# Designing a minibinder against pyocin activator protein PrtN

Target, pyocin activator protein PrtN: MQTVATRPTAKQIRTEKMSKMPTETRLMLIHGNTHIPLETVAKEYLNLSPEVARRKANAQSLPWPVISADGNKKSPKFVSVSALAEWLDQIESKAKDEWAKVRN

Starting binder: SSFSPEEKERRVNALYEFFIKKFKKQGLSPEEIAELEAIFKIFQKYSVENKLKILNEALKILESQADADDPDIQLQIEVFEGLVEFYEEELAEN

The structures and binding outcomes here are all predictions, with no experimental measurements behind them.

1. Does K53Q+L62K+F80Y in the binder leave binding unchanged? No, predicted binding drops sharply, and no reliable bound arrangement emerges. In the starting binder, Lys53 grazes target Asn33, Leu62 rests against target Pro22, and Phe80 covers target Thr25 and Leu29. Adding a charge and a hydroxyl to these largely nonpolar contacts may be costly, though the individual effects cannot be separated. The starting binder remains the parent sequence, the best design so far, on which new candidates are built.

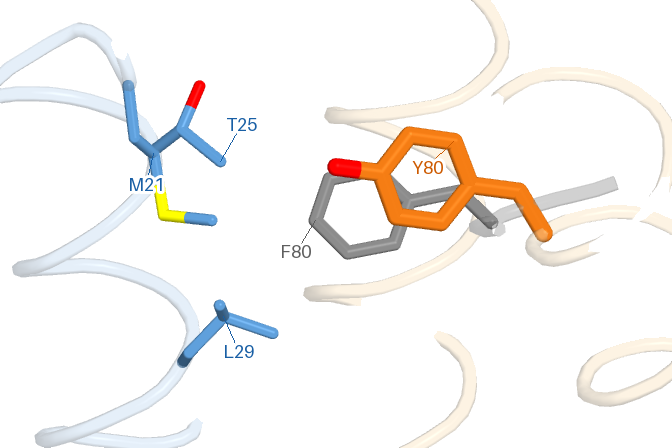
F80Y is overlaid on the parent's pose near target Met21, Thr25 and Leu29, with the old side chain gray, the new one orange and target residues blue. In every panel, a dashed line is a polar contact in that particular model; some don't hold up in repeat predictions, and the text doesn't count them.

2. Where does A58P+I73V+Q76Y belong: stronger binder, weaker binder, or no change? It is predicted to be a much weaker binder, with no dependable placement on the target. The parent's Ala58 lies just within reach of target Thr25 and Met28, while its Ile73 and Gln76 meet target Lys20 and Met21, respectively. Proline lacks a backbone amide hydrogen and may distort the binder's third helix, and the bulky tyrosine may crowd target Met21.

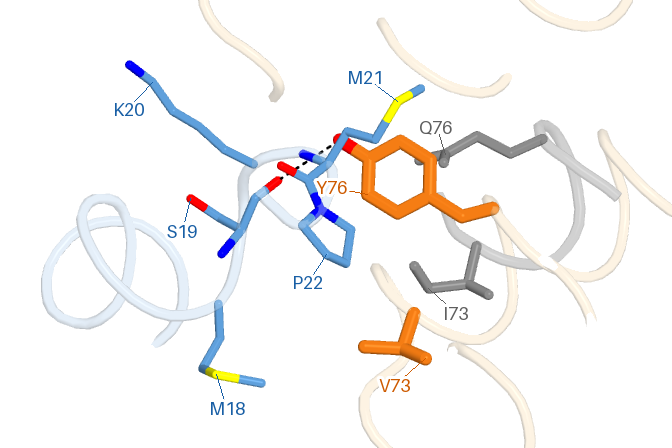
Q76Y and I73V appear with target Met18, Ser19, Lys20, Met21 and Pro22.

3. Would E32V+I39W compromise the binder's hold on the target? Yes, severely, according to the prediction, which finds no convincing complex. Binder Glu32 originally hydrogen-bonds to the backbone of target Ser19, something a valine side chain cannot do. Binder Ile39, in the second helix, nestles against target Arg26, Leu29 and Ile30. Tryptophan is also hydrophobic, but its broad rings may fit that surface poorly.

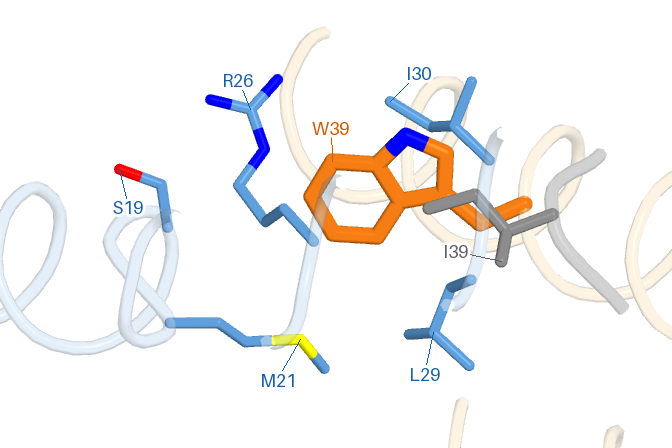
I39W is shown beside target Ser19, Met21, Arg26, Leu29 and Ile30.

4. If we introduce I39A+A58N, should we expect the binder to improve? No, expect a steep decline, with the binder's placement left uncertain. Alanine removes most of the side chain through which binder Ile39 reaches target Arg26, Leu29 and Ile30. Asparagine puts a larger, polar group where binder Ala58 skims target Thr25 and Met28. A gap at the first site or crowding at the second could account for the loss.

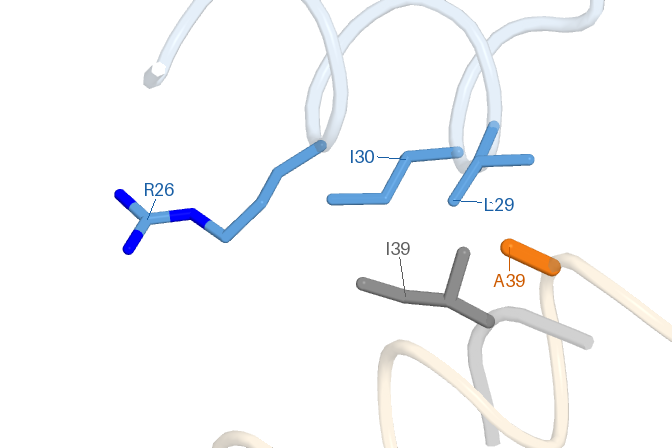
I39A is drawn with target Arg26, Leu29 and Ile30.

5. What is the verdict on F43V+I54A? The pair is predicted to be highly detrimental, and no trustworthy binding mode remains. In the parent sequence, Phe43 leans on target Leu29, and Ile54 spans target Met28, Leu29, Gly32 and Asn33. Both substitutions shrink hydrophobic side chains around the same target leucine, which suggests that covering it matters.

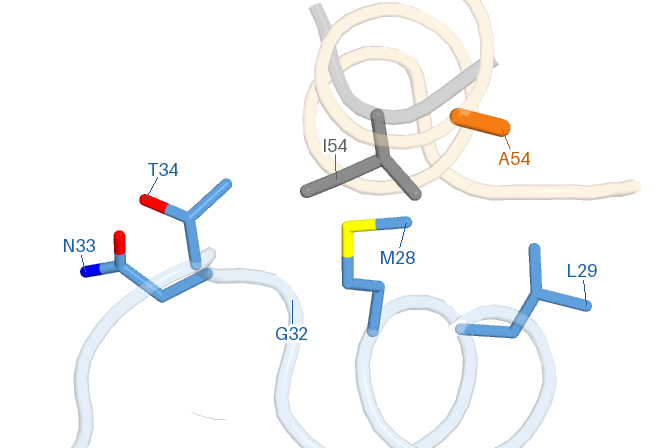
I54A is superimposed on the parent's pose beside target Met28, Leu29, Gly32, Asn33 and Thr34.

6. Does S29G+E57N+F80Y leave binding as it is? No, computed binding falls a long way, and the binder has no clear position. Its loop residue Ser29 has no lasting target contact to lose, but its Glu57 lies against target Met28, and its Phe80 against target Thr25 and Leu29. A second setback involving F80Y casts suspicion on the added hydroxyl, although other substitutions accompany it both times.

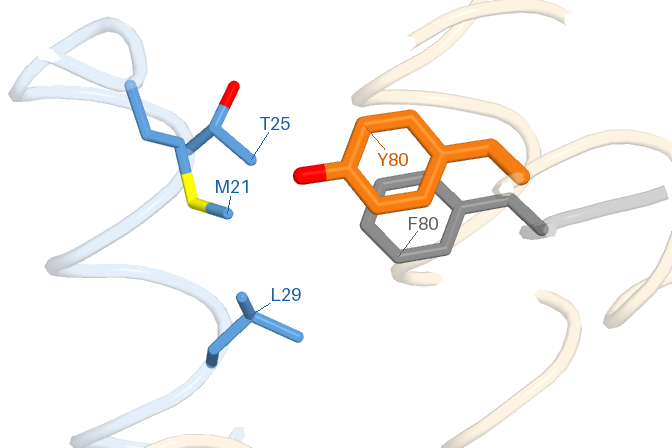
F80Y appears alongside target Met21, Thr25 and Leu29.

7. Is E32A+Y46A+F80R a stronger binder, a weaker binder, or no different? It is a far weaker binder in the prediction, without a credible docked structure. The parent's loop residue Tyr46 hydrogen-bonds to the backbone of target Ile30 and His31 and lies over both, along with target Gly32. Alanine side chains can replace neither those bonds nor the one from binder Glu32 to target Ser19. Arginine also brings a charge to the patch at target Leu29, so there are several plausible causes.

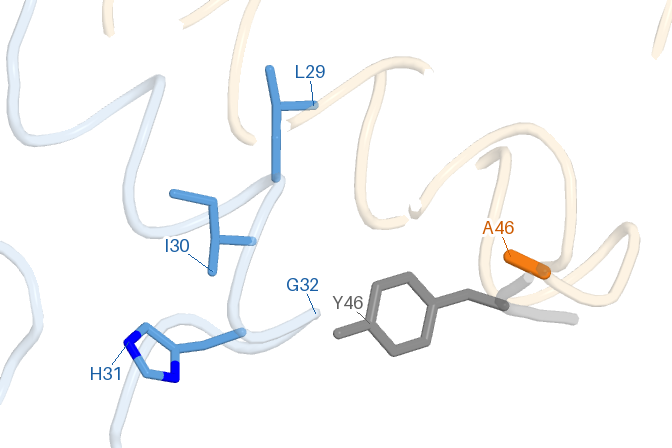
Y46A is laid over the parent's pose with target Leu29, Ile30, His31 and Gly32.

8. Is E32R+I39V+Y46E likely to loosen the binder's hold? Yes, the modelled hold is much poorer, and the bound geometry is unresolved. Arginine reverses the charge of the binder residue that bonds to target Ser19, while valine trims the one facing target Arg26, Leu29 and Ile30. Glutamate has no ring and, when charged, cannot donate a hydrogen bond, so it probably stands in poorly for binder Tyr46 at the end of the target helix.

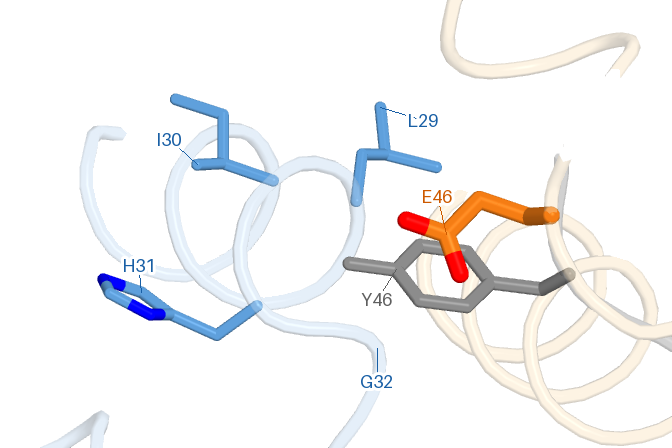
Y46E is placed on the parent's pose near target Leu29, Ile30, His31 and Gly32.

9. Should we expect an improvement from G27M+I54Q? No, a large decline is expected, with no well-defined complex. Binder Gly27 sits in a loop and makes no consistent contact, whereas binder Ile54 touches target Met28, Leu29, Gly32 and Asn33. A polar glutamine on this partly hydrophobic surface is the more obvious suspect, but replacing glycine could also strain the loop.

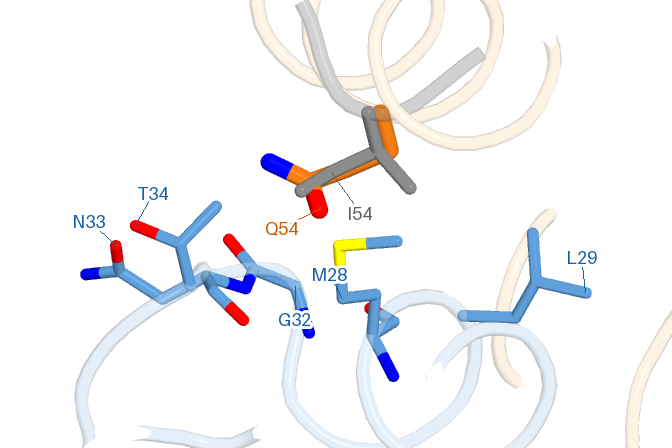
I54Q is overlaid on the parent's pose with target Met28, Leu29, Gly32, Asn33 and Thr34.

10. How should Y46H+I54V be judged? It is predicted to be beneficial. Where binder Tyr46 hydrogen-bonds to the backbone of target Ile30 and His31, the new histidine bonds to that of target Leu29, Ile30 and Gly32, still resting on target His31 and Gly32. Binder Val54 keeps the isoleucine's partners, and binder Glu57 gains contact with target Thr34. The smaller ring may better suit the exposed backbone where the target helix ends, though either substitution could supply the gain. This candidate becomes the parent sequence.

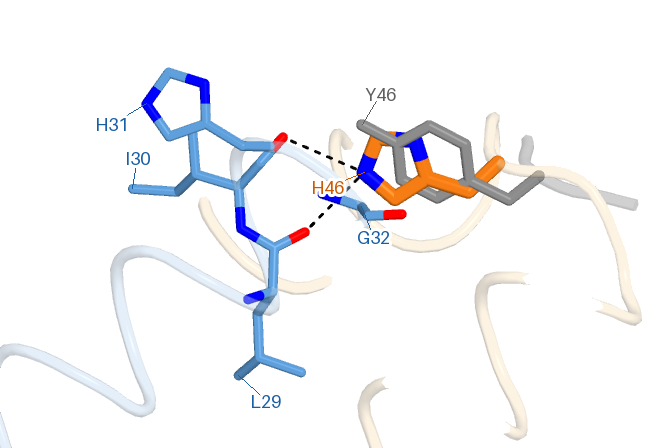
Y46H is shown with target Leu29, Ile30, His31 and Gly32.

11. Does Y16A+D72I leave binding unchanged? Yes, predicted binding is about the same. Binder position 16, in the first helix, has no persistent target contact as either tyrosine or alanine. In the fourth helix, Asp72 only brushes target Met18 and Ser19, while isoleucine settles against that methionine. The added hydrophobic contact brings no evident net benefit, and neither substitution is kept.

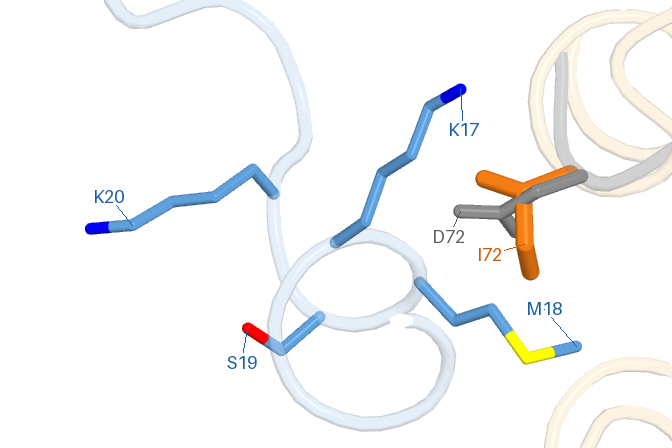
D72I appears near target Lys17, Met18, Ser19 and Lys20.

12. Which bin fits N50S+A58S+D72Q: stronger binder, weaker binder, or no change? It is predicted to be a stronger binder. Binder position 50 grazes target Gly32 both before and after. Binder Ser58 sits against target Thr25, which alanine only skims. Binder Gln72 trades the aspartate's faint contacts for packing against target Lys20 and a hydrogen bond to its backbone. Either closer fit could explain the gain, and all three substitutions pass into the parent sequence.

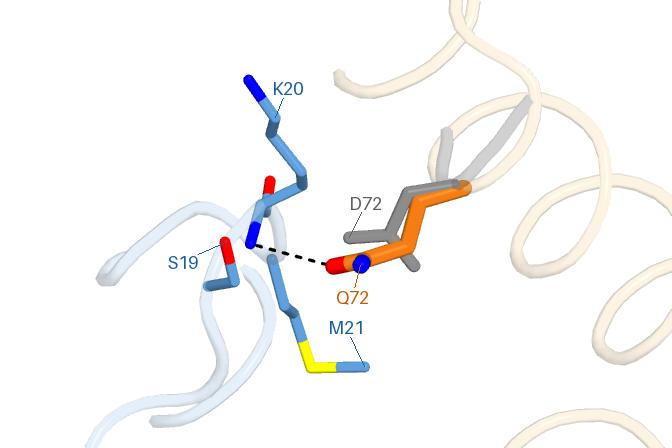
D72Q is shown with target Ser19, Lys20 and Met21, the earlier binder overlaid on the new pose.

13. Would L28I+S58R+I73M compromise the binder's grip? Yes, the predicted grip is far weaker. Binder Arg58 adds a hydrogen bond to target Thr25, but the binder shifts: its Ile61 loses target Pro22 and Glu24, and its Leu62 also loses that proline. Binder Met73 gives up the isoleucine's contact with target Lys20, while binder position 28 merely moves its light touch from target Met18 to Ser19. The long arginine may wedge the third helix away, costing more than its new bond returns.

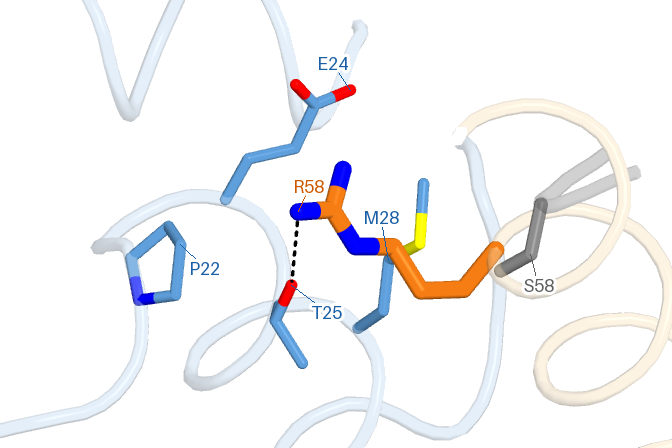
S58R is drawn beside target Pro22, Glu24, Thr25 and Met28.

14. If we make E35R+L62I+F80L, should the binder improve? No, expect a marked decline. Binder Leu80 fails to keep the phenylalanine's contacts with target Thr25 and Leu29, and binder Arg35 loses the glutamate's slight contact with target Arg26, which it may repel. Binder Ile62 still meets target Pro22, but the pose moves and binder Gln72 no longer packs against target Lys20. Losing the aromatic ring is a plausible cause, though it is not isolated.

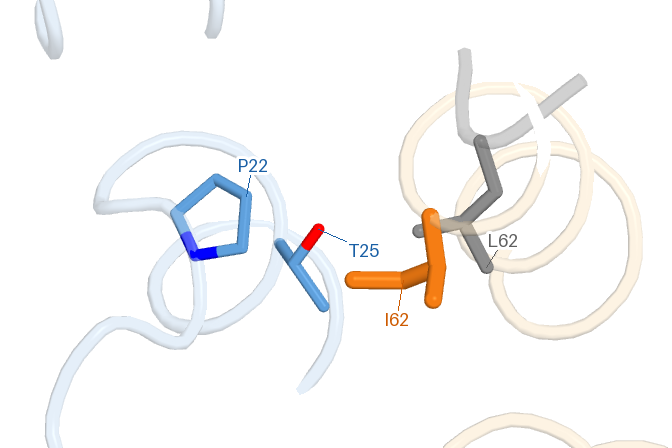
L62I appears with target Pro22 and Thr25.

15. What is the verdict on I61M+Q76E? The computed effect is detrimental. Binder Met61 touches target Pro22 and Glu24 as isoleucine does, and binder Glu76 retains the glutamine's contact with target Met21. Binder Glu32 even gains contact with target Lys17. The contacts do not explain the decline, although placing a charge against methionine may carry a cost.

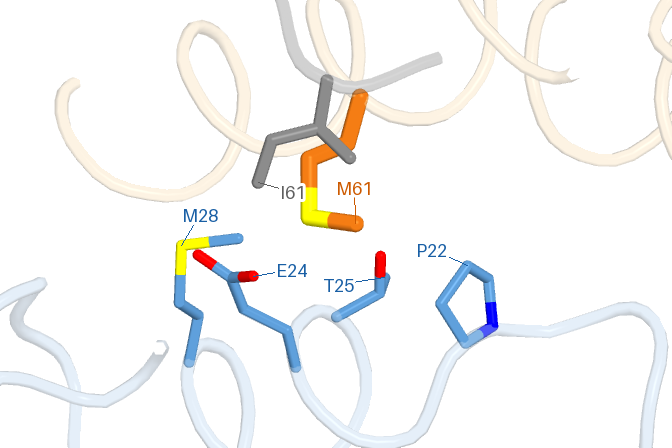
I61M is shown near target Pro22, Glu24, Thr25 and Met28.

16. Does Y16A+I20V+S64A leave binding where it is? Yes, modelled binding is essentially unchanged. Binder positions 16 and 20 in the first helix, and 64 in the third, have no sustained target contact before or after, which fits the outcome. A salt bridge appears between binder Asp67 and target Lys20 without a clear advantage, and the parent sequence stays.

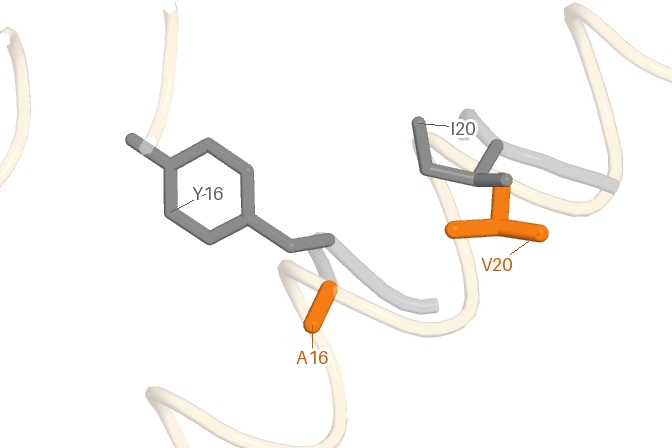
Y16A and I20V are shown with the earlier binder overlaid on the new pose and no target residue near enough to draw.

17. How does V54N+F80M sort: stronger binder, weaker binder, or no change? It is predicted to be much weaker and cannot be placed reliably on the target. The parent's Val54 contacts target Met28, Gly32 and Asn33, and its Phe80 covers target Thr25 and Leu29. Asparagine makes the first site polar, and methionine swaps a flat ring for a flexible chain at the second. Either could undermine the packing.

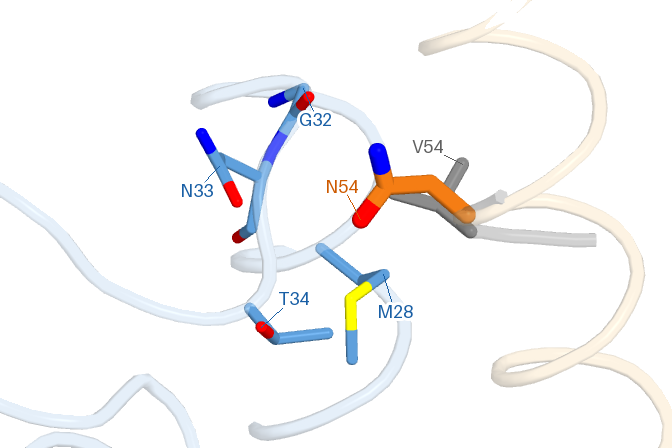
V54N is drawn with target Met28, Gly32, Asn33 and Thr34.

18. Would K53L+Q72I compromise the binder's hold? That is unlikely, as the predicted hold stays about the same. Binder Leu53 replaces the lysine's hydrogen bond to target Asn33 with packing against target Asn33 and Thr34. Binder Ile72 still touches target Lys20 but lacks the glutamine's backbone bond. Meanwhile, binder Glu32 reaches target Thr15, and binder Ser50 bonds to the backbone of target Gly32. The lost bonds seem either dispensable or compensated, and the substitutions are not carried forward.

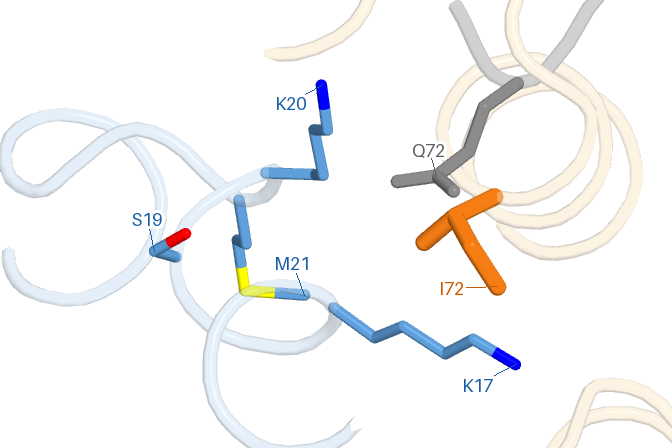
Q72I appears beside target Lys17, Ser19, Lys20 and Met21.

19. Should we expect I39A+V54L to improve the binder? No, expect a severe decline, with no dependable bound structure. Alanine again strips away the side chain facing target Arg26, Leu29 and Ile30. Leucine is longer than valine and branches farther out, so it may fit target Met28, Gly32 and Asn33 less well. Since I39A also features in an earlier loss, leucine's share is uncertain.

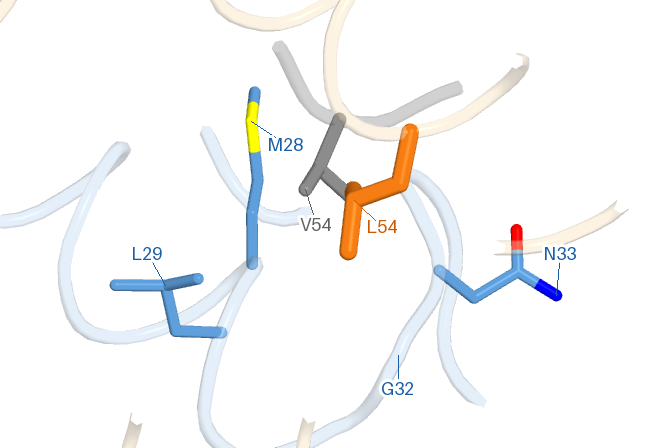
V54L is shown with target Met28, Leu29, Gly32 and Asn33.

The best design overall is candidate 12, which carries Y46H+N50S+I54V+A58S+D72Q and is predicted to bind far better than the starting binder, through a confidently modelled interface.

Final binder: SSFSPEEKERRVNALYEFFIKKFKKQGLSPEEIAELEAIFKIFQKHSVESKLKVLNESLKILESQADADDPQIQLQIEVFEGLVEFYEEELAEN

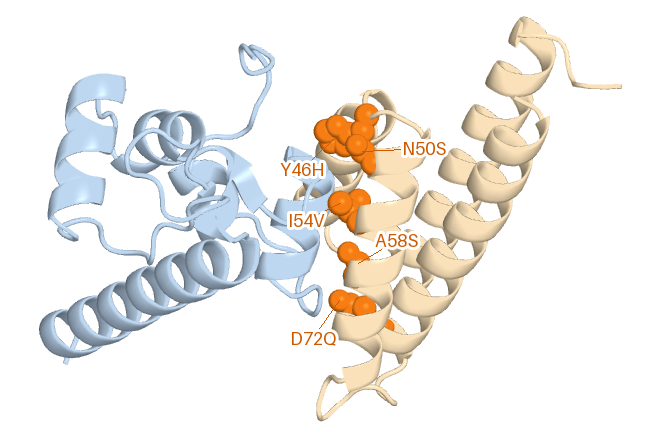
The final complex shows the target in pale blue and the binder in pale orange, with side chains that differ from the start as orange spheres.

The predictions favor a binder that covers the target helix from Thr25 to Ile30 with closely fitting hydrophobic side chains: Ile39, Ile42, Phe43, Val54 and Phe80. Shape appears to matter, with isoleucine preferred at binder position 39, phenylalanine at 80 and a beta-branched valine or isoleucine at 54. Binder position 58, facing target Thr25, seems to need a small residue such as serine or alanine.

Where the target helix ends, the predictions favor a hydrogen-bonding ring at binder position 46, histidine in the best design. Along the preceding target loop, they favor keeping binder Ile61 and Leu62 on target Pro22, a neutral Gln76 on target Met21, and Glu32 bonded to target Ser19. Target Lys20 is held by a salt bridge from binder Asp70 and by binder Gln72 and Ile73. Binder positions 53 and 72 show some latitude, as do the noncontacting 16, 20 and 64.

The changes to avoid are shrinking or enlarging binder Ile39, adding polarity at 54 or 80, removing the ring at 46 or 80, and putting proline or a bulky residue at 58. Because every candidate combines substitutions, each of these preferences is an inference from patterns across the predictions.